A binder for this site on the SseB protein N-terminal domain-containing protein from Corynebacterium had a mixed chemical problem to solve. The surface combined hydrophobic patches, exposed backbone and many charged side chains. Burying the greasy parts could release ordered water, but any polar group covered along the way would need a new partner.

Target sequence: MTPTPDNDRHPDADGTAPTRFDPSDVRPLNAALREAVDFVHAEGWDRPATLFALVPSALVADALAGGIDDDRPLALVVQDGVPEHVRPGSEELGEFIATVRWPEPVVGAVLAQEIVFRNAAEGDDATPRQARLFSGVLDGGADNTLVQLRPTPEELEADPFAQDRVQLLGGEDLAPGVIAALRATFGD

Starting minibinder: QEESEEEREERILQLYRAQFRAQREANGEEDEDGGWDLYLNNSKLEKGLRALLGDDADDDYEYEYDYDSRRVIRMSNEELWEYFGNR

The two are predicted to dock like this:
């Protein structure tokens, strides 16, 4: 039995904290995921994993140069310290994730990592594609997973502007172990 | 009984690695370069904005990215703890 009232330790920094953040509403998470995709795409391919904290924008207003946008209630806070040359699925990346603890105002997380994607419907002959996996969670609530396909050399040769475009796929249970690990960083 | 820090870290690591192990079993091969293939069932994939925005979105989604550096904050985990400890 855990009879702890929430209000004892809740930061009420400016007395205007959002009172109605609903972690089961996926829409704030999806807006943050879209921003994470664009951020990581601008950084390019062949990069180490990127970890973001998600914080209500009102609680970091001093740090947001562009101000607060009602359509994007969660701000992305990029975390330093992800080891370079750490491969997806590696014990080293998992160990890094396992050490993460968040201060209370952090309400979610996003992890971006490069993967090799194979379409199960094509069976053993599936052609691998390079891709980036985005795994997002809200503490106690929604999750969503996206896959960004990397343009192939053939696509880039046929259309040099393909490098400026983002192609997304998604779905339930694409990488449930990553979602579970991210949820566990919230001390549950 | 409370979970020790070591028990917590092991649990989280094993959750992460379970995805990797399942992928290796699906592929039938060992990891050659320290990476892993994600084997996805196509019937569970949704394309376009539907995966991002729900049932009202276009099925095929490809867009030019729109990056606004003013929307993303860089703080280490230590800086994040300090930032909220001082508010």

All structures, and every verdict on whether binding rose, fell or held, came from computation rather than measurement. Each mutant was compared with the parent, the best design up to that point. Mutated positions belong to the binder, and residues written in three-letter form belong to the target unless stated otherwise.

## Mutant 1: positions 19, 39 and 73

The mutations were glutamine 19 to methionine, tyrosine 39 to phenylalanine and isoleucine 73 to tyrosine. The glutamine had hydrogen-bonded to the Gly177 backbone, the tyrosine had rested on Arg118 and Ala120, and the isoleucine had nestled among Val60, Ala63, Leu64 and Val77.

The mutant was predicted to associate far less readily than the parent. Phenylalanine kept the old contacts, but methionine lost the hydrogen bond. The new tyrosine left Ala63 and reached the Ile68 backbone, suggesting it was too long for this aliphatic patch.

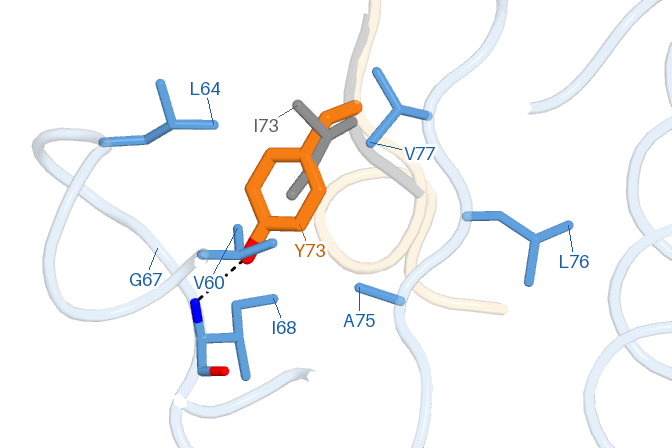
Isoleucine 73 to tyrosine near target Val60, Leu64, Ile68 and Val77, with the old side chain gray, the new one orange and the target's residues blue. Throughout, dashed lines are the polar contacts of just the one model drawn; the description keeps to bonds found in a majority of the models.

## Mutant 2: positions 16, 41, 71 and 83

This mutant changed tyrosine 16 to phenylalanine, asparagine 41 to aspartate, arginine 71 to lysine and tyrosine 83 to leucine. Tyrosine 16 had hydrogen-bonded to Gln113 and the Gly89 backbone. The asparagine had grazed Ala120, the arginine had paired with Glu35, and tyrosine 83 had covered Val60.

In silico, affinity declined relative to the parent. Phenylalanine stayed against Leu93, Gly94 and Ile97 but, lacking a hydroxyl, made neither hydrogen bond. Lysine lost the salt bridge, leucine moved to Ala63, and aspartate remained peripheral. The missing polar links were plausible causes.

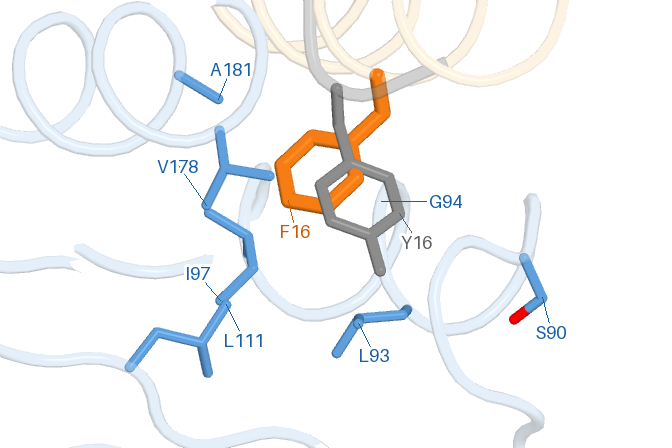
Tyrosine 16 to phenylalanine beside target Leu93, Gly94, Ile97 and Ala181.

## Mutant 3: positions 19, 66 and 67

Next came glutamine 19 to aspartate, aspartate 66 to glutamate and tyrosine 67 to isoleucine. The old residues had, respectively, bonded to Gly177, bonded through the backbone to Asp38, and leaned on Phe39 and Ala42.

Computationally, the set neither helped nor hurt binding, and it was not kept. Both hydrogen bonds survived, and isoleucine still touched Phe39, probably preserving what mattered.

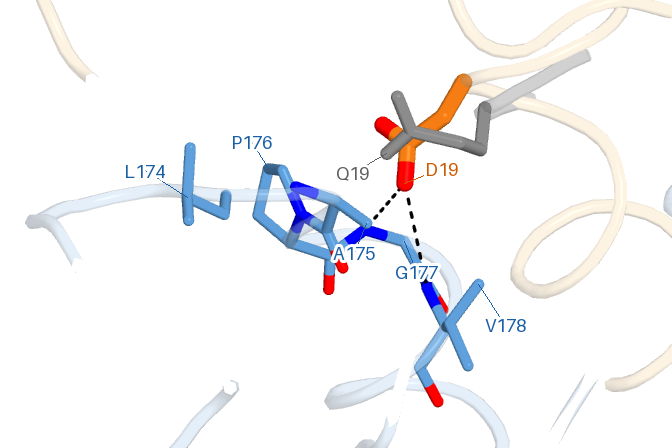
Glutamine 19 to aspartate near target Ala175, Pro176 and Gly177.

## Mutant 4: positions 19, 51, 62 and 75

The mutations were glutamine 19 to isoleucine, alanine 51 to methionine, glutamate 62 to tyrosine and methionine 75 to phenylalanine. Besides the glutamine's bond to Gly177, the old contacts included the alanine's light touch on Asn144, the glutamate's salt bridge with Arg165 and a backbone bond from position 75 to Gln79.

The modelled mutant bound less readily than the parent. Methionine 51 reached Asn30 and Gly170, and tyrosine met Phe161, but the Gly177, Arg165 and Gln79 bonds all vanished. The added hydrophobic contact apparently did not repay them.

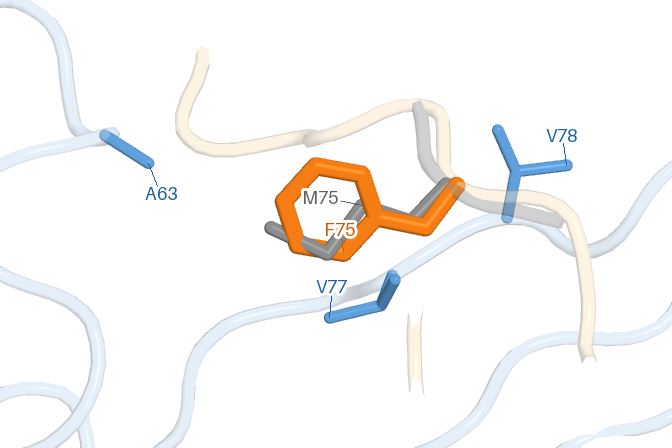
Methionine 75 to phenylalanine beside target Ala63, Val77 and Val78.

## Mutant 5: positions 34, 35, 37 and 80

Glycine 34, glycine 35, aspartate 37 and leucine 80 were each changed to tyrosine. The glycines had brushed Arg87, the aspartate had paired with Arg118, and the leucine had sat against Trp102, Pro103 and Val106.

Computed affinity fell below the parent's. The first three tyrosines found no lasting partner, while the fourth kept Pro103 but exchanged Trp102 and Val106 for Val77 and Gln79. The lost salt bridge or the altered fit may have been responsible.

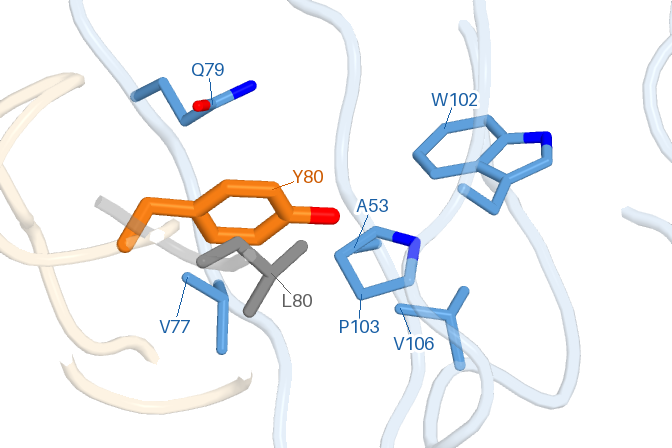
Leucine 80 to tyrosine among target Val77, Gln79, Trp102, Pro103 and Val106.

## Mutant 6: positions 8, 12, 34 and 36

This mutant combined arginine 8 to phenylalanine, isoleucine 12 to tyrosine, glycine 34 to aspartate and tryptophan 36 to tyrosine. The arginine had bonded to the backbones of Ala98, Val100 and Thr185, and the isoleucine had fitted between Ile97, Ala98, Ala181 and Ala184. The other two had only skimmed the target.

The combination greatly hurt predicted binding. Tyrosine 36 gained backbone pairing with Val116, but phenylalanine and aspartate held nothing, and tyrosine 12 touched only Ala180 and Ala184. The binder's first helix had probably lost two anchors.

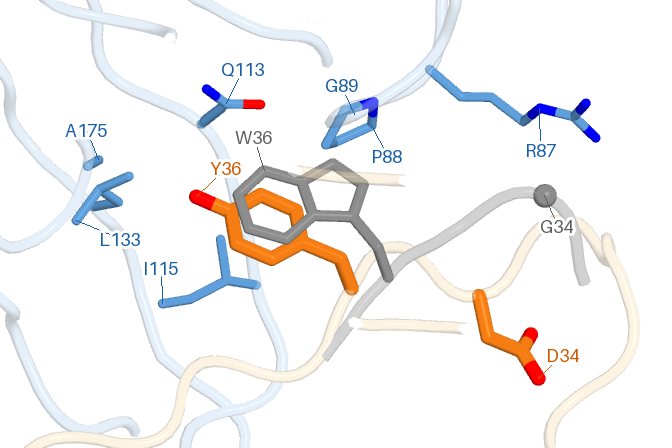
Tryptophan 36 to tyrosine and glycine 34 to aspartate near target Arg87, Gly89 and Ile115.

## Mutant 7: positions 20, 40 and 44

The mutations were phenylalanine 20 to leucine, leucine 40 to isoleucine and lysine 44 to arginine. The phenylalanine had covered Gly89, the leucine had met Phe117 and Leu174, and the lysine had hovered near Glu172 and Asp173.

The mutant was expected to associate about as readily as the parent, which was retained. Each new side chain had much the same neighbours, consistent with tolerance for conservative swaps here.

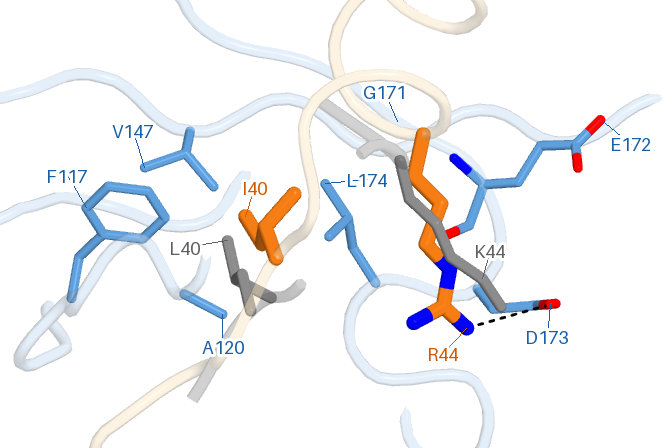
Leucine 40 to isoleucine and lysine 44 to arginine near target Phe117, Glu172, Asp173 and Leu174.

## Mutant 8: positions 16, 37 and 70

Here tyrosine 16 to phenylalanine accompanied aspartate 37 to threonine and arginine 70 to proline. The tyrosine had bonded to Gly89 and Gln113, the aspartate had paired with Arg118, and the arginine had lain along Ala65 and Gly66.

In silico, affinity dropped relative to the parent. Phenylalanine again lacked both hydrogen bonds, threonine touched Arg118 without a balancing charge, and proline shifted to Asp38 and Phe39. Contact alone seemed a poor substitute for polar pairing.

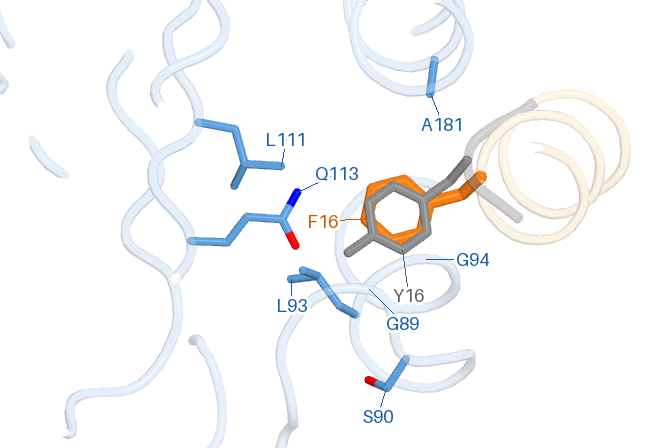
Tyrosine 16 to phenylalanine near target Gly89, Leu93, Leu111 and Gln113.

## Mutant 9: positions 19, 20, 40 and 65

The mutations were glutamine 19 to glutamate, phenylalanine 20 to isoleucine, leucine 40 to isoleucine and tyrosine 65 to proline. The first three had contacted Gly177, Gly89 and Phe117, respectively, while the tyrosine had spanned Asp38, His41, Ala42 and Asp164.

Together they helped computed binding, and all four passed into the new parent. Glutamate kept the Gly177 bond, and isoleucine 20 met Glu91. Isoleucine 40 lay against Ile115 and Phe117, its backbone pairing shifted by two residues. Proline touched Asp38, His41 and Val166 and may have stiffened its loop, although no single mutation could be credited.

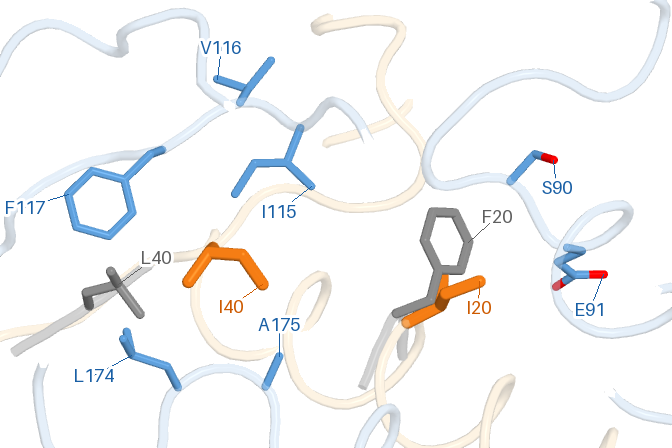
Leucine 40 to isoleucine and phenylalanine 20 to isoleucine near target Glu91, Ile115 and Phe117, with the old binder overlaid on the new pose.

## Mutant 10: positions 16, 62 and 70

This mutant changed tyrosine 16 to glutamate, glutamate 62 to alanine and arginine 70 to methionine. The tyrosine had lain among Leu93, Gly94, Ile97 and Val178, the glutamate had paired with Arg165, and the arginine had touched Ala65 and Ile68.

Predicted association was far weaker than the parent's, and the pose moved. Glutamate 16 made no stable contact, alanine lost the salt bridge, and methionine turned to Asp38 and Phe39. Burying a carboxylate in the tyrosine's largely hydrophobic pocket would probably have been costly.

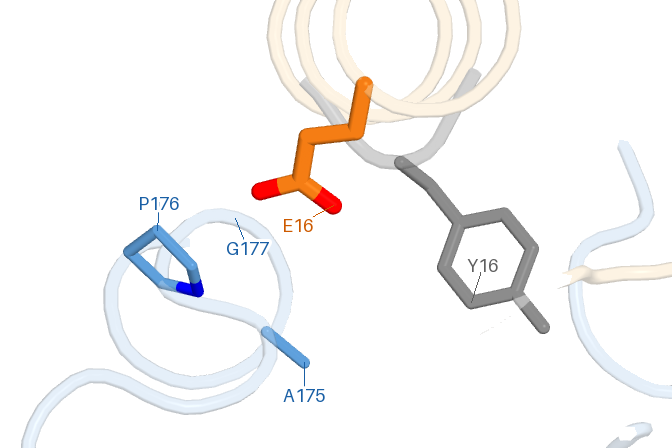
Tyrosine 16 to glutamate near target Ala175, Pro176 and Gly177, with the old binder overlaid on the new pose.

## Mutant 11: positions 15, 42 and 71

The mutations were leucine 15 to aspartate, asparagine 42 to glutamine and arginine 71 to histidine. The leucine had covered Ala180 and Ala181, the asparagine had paired with the Arg118 and Ala120 backbones, and the arginine had formed a salt bridge with Glu35.

Modelled affinity declined sharply relative to the parent. Histidine hydrogen-bonded to Glu35, glutamine kept just a backbone bond to Asn119, and aspartate disengaged. Two alanine methyl groups had little to offer a charge, which likely contributed.

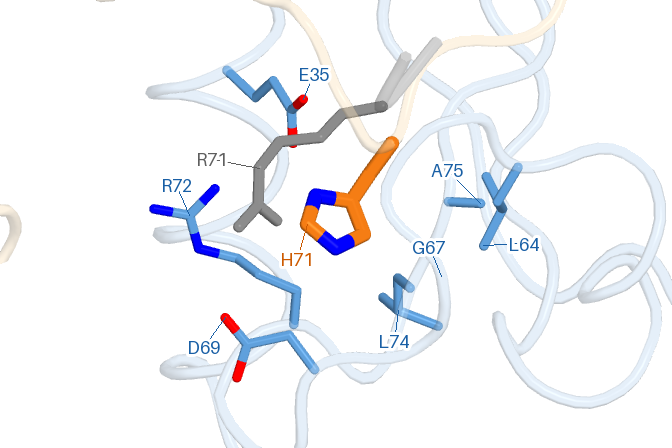
Arginine 71 to histidine near target Glu35, Asp69 and Arg72.

## Mutant 12: positions 12, 17, 49 and 52

This set comprised isoleucine 12 to leucine, arginine 17 to glutamate, leucine 49 to phenylalanine and leucine 52 to tyrosine. The isoleucine had filled its niche beside Ile97, and the arginine had paired with Glu91. Leucine 49 had touched Leu168, and leucine 52 had met Asn30, Arg34 and Leu146.

In the calculation, these changes badly hurt binding from the parent's level. Leucine 12 retained only Ala98 and Ala184, phenylalanine kept Leu168, and tyrosine lost Leu146. Glutamate now faced Glu91, so repulsion probably compounded the looser packing.

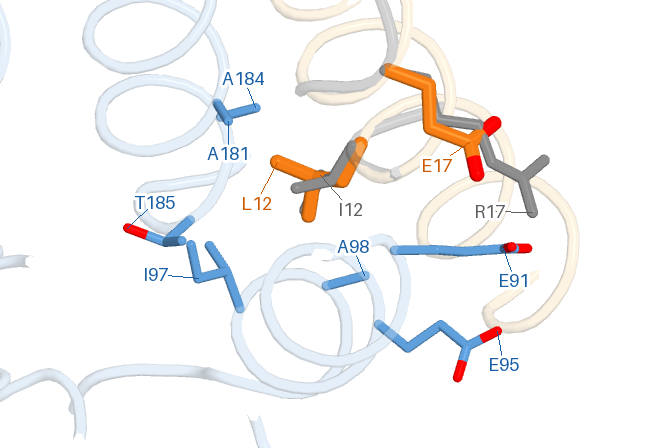
Isoleucine 12 to leucine and arginine 17 to glutamate near target Glu91, Ile97, Ala98 and Ala184.

## Mutant 13: positions 35, 53 and 73

The mutations were glycine 35 to arginine, leucine 53 to phenylalanine and isoleucine 73 to leucine. The glycine had lacked a steady partner, the leucine had grazed Arg34, and the isoleucine had occupied the Val60 patch.

The mutant was predicted to associate more readily and became the parent, carrying all three forward. Arginine formed salt bridges with Asp46 and Glu114, despite nearby Arg150. Phenylalanine reached Asn30, leucine preserved the isoleucine's contacts, and the binder's Trp36 gained a bond to Gln113. The new charge pairs were an attractive explanation, though never tested alone.

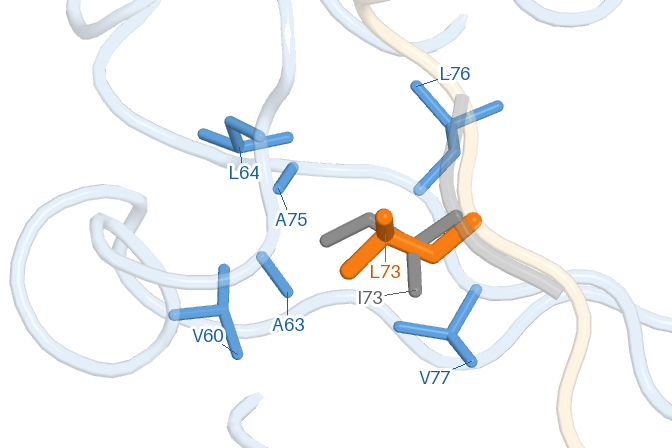
Isoleucine 73 to leucine among target Val60, Ala63, Leu64 and Val77.

## Mutant 14: positions 16, 70 and 85

Tyrosine 16 to phenylalanine was combined with arginine 70 to proline and glycine 85 to glutamate. The tyrosine had bonded to Gly89 and Gln113, the arginine had touched Ala65 and Gly66, and the glycine had stood clear of the target.

In silico, affinity fell far below the parent's. Phenylalanine lost both bonds, neither proline nor glutamate engaged, and the binder's Arg35 lost its salt bridges. The missing hydroxyl was again a suspect, alongside the proline.

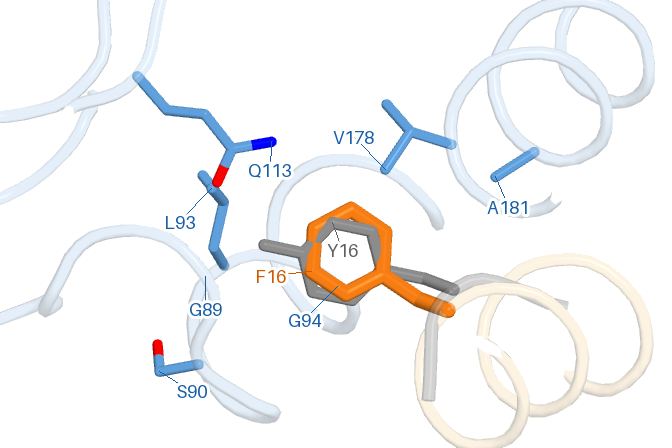
Tyrosine 16 to phenylalanine near target Gly89, Leu93, Gly94 and Gln113.

## Mutant 15: positions 8, 16, 32 and 63

The mutations were arginine 8 to leucine, tyrosine 16 to leucine, glutamate 32 to tryptophan and tyrosine 63 to aspartate. The first two had anchored the binder's first helix with hydrogen bonds, and the glutamate had brushed Arg87. Tyrosine 63 had bonded to Asp38 while lying against Arg34, Val166 and Leu168.

The set severely hurt predicted binding relative to the parent. The leucines made only nonpolar contacts, with Val178, Ala181 and Ala184, while tryptophan and aspartate found no steady partner. Removing three hydrogen-bonding anchors probably explained the loss.

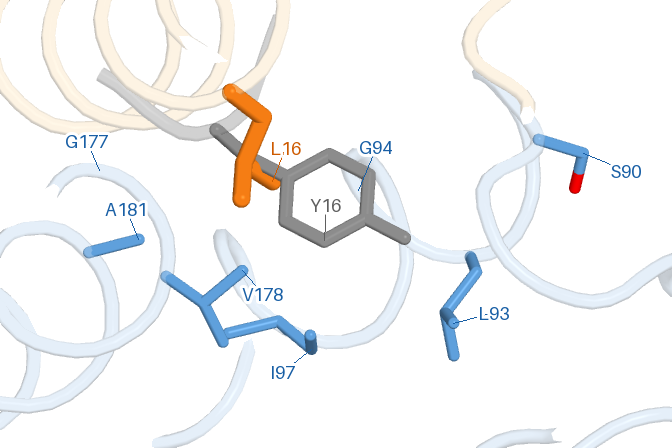
Tyrosine 16 to leucine near target Leu93, Ile97, Val178 and Ala181.

## What the predictions favored

The best design was mutant 13, which included the mutations of mutant 9. It had a confidently modelled interface and was predicted to bind far better than the starting design.

Final sequence: QEESEEEREERILQLYRAEIRAQREANGEEDEDGRWDLYINNSKLEKGLRALFGDDADDDYEYEPDYDSRRVLRMSNEELWEYFGNR

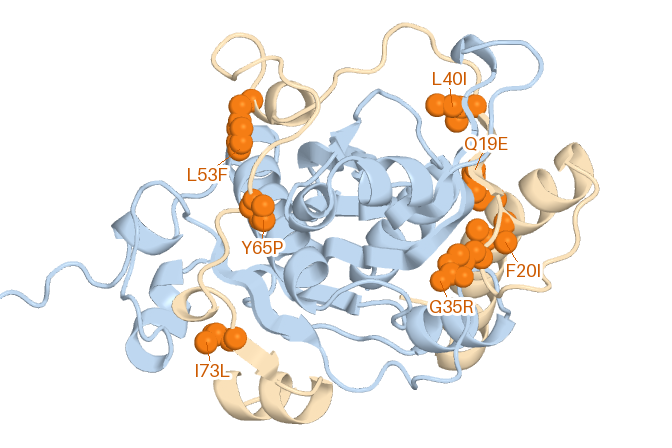
The final complex, with the target pale blue, the binder pale orange and side chains that differ from the start as orange spheres.

Because mutations always came in groups, preferences at single positions remained inferences. On the binder's first helix, the predictions favored arginine at 8 for backbone hydrogen bonds, isoleucine at 12 and leucine at 15 for the alanine-rich surface, and arginine at 17 opposite Glu91. Position 19 suited a polar side chain that bonded to Gly177. Tyrosine at 16 supplied both a ring for the pocket and a hydroxyl for Gly89 and Gln113, and every mutant without it fared worse.

Elsewhere, they favored arginine at 35 facing Asp46 and Glu114, backbone pairing with the target's strands around binder positions 38 and 73, and aliphatic side chains at 40, 52, 73 and 80. The binder's long loop did well with glutamate at 62 for Arg165, tyrosine at 63 and proline at 65. The changes to avoid were charges on hydrophobic patches, an acid facing Glu91, large rings in place of well-fitted aliphatic residues, and giving up hydrogen bonds or salt bridges for extra bulk.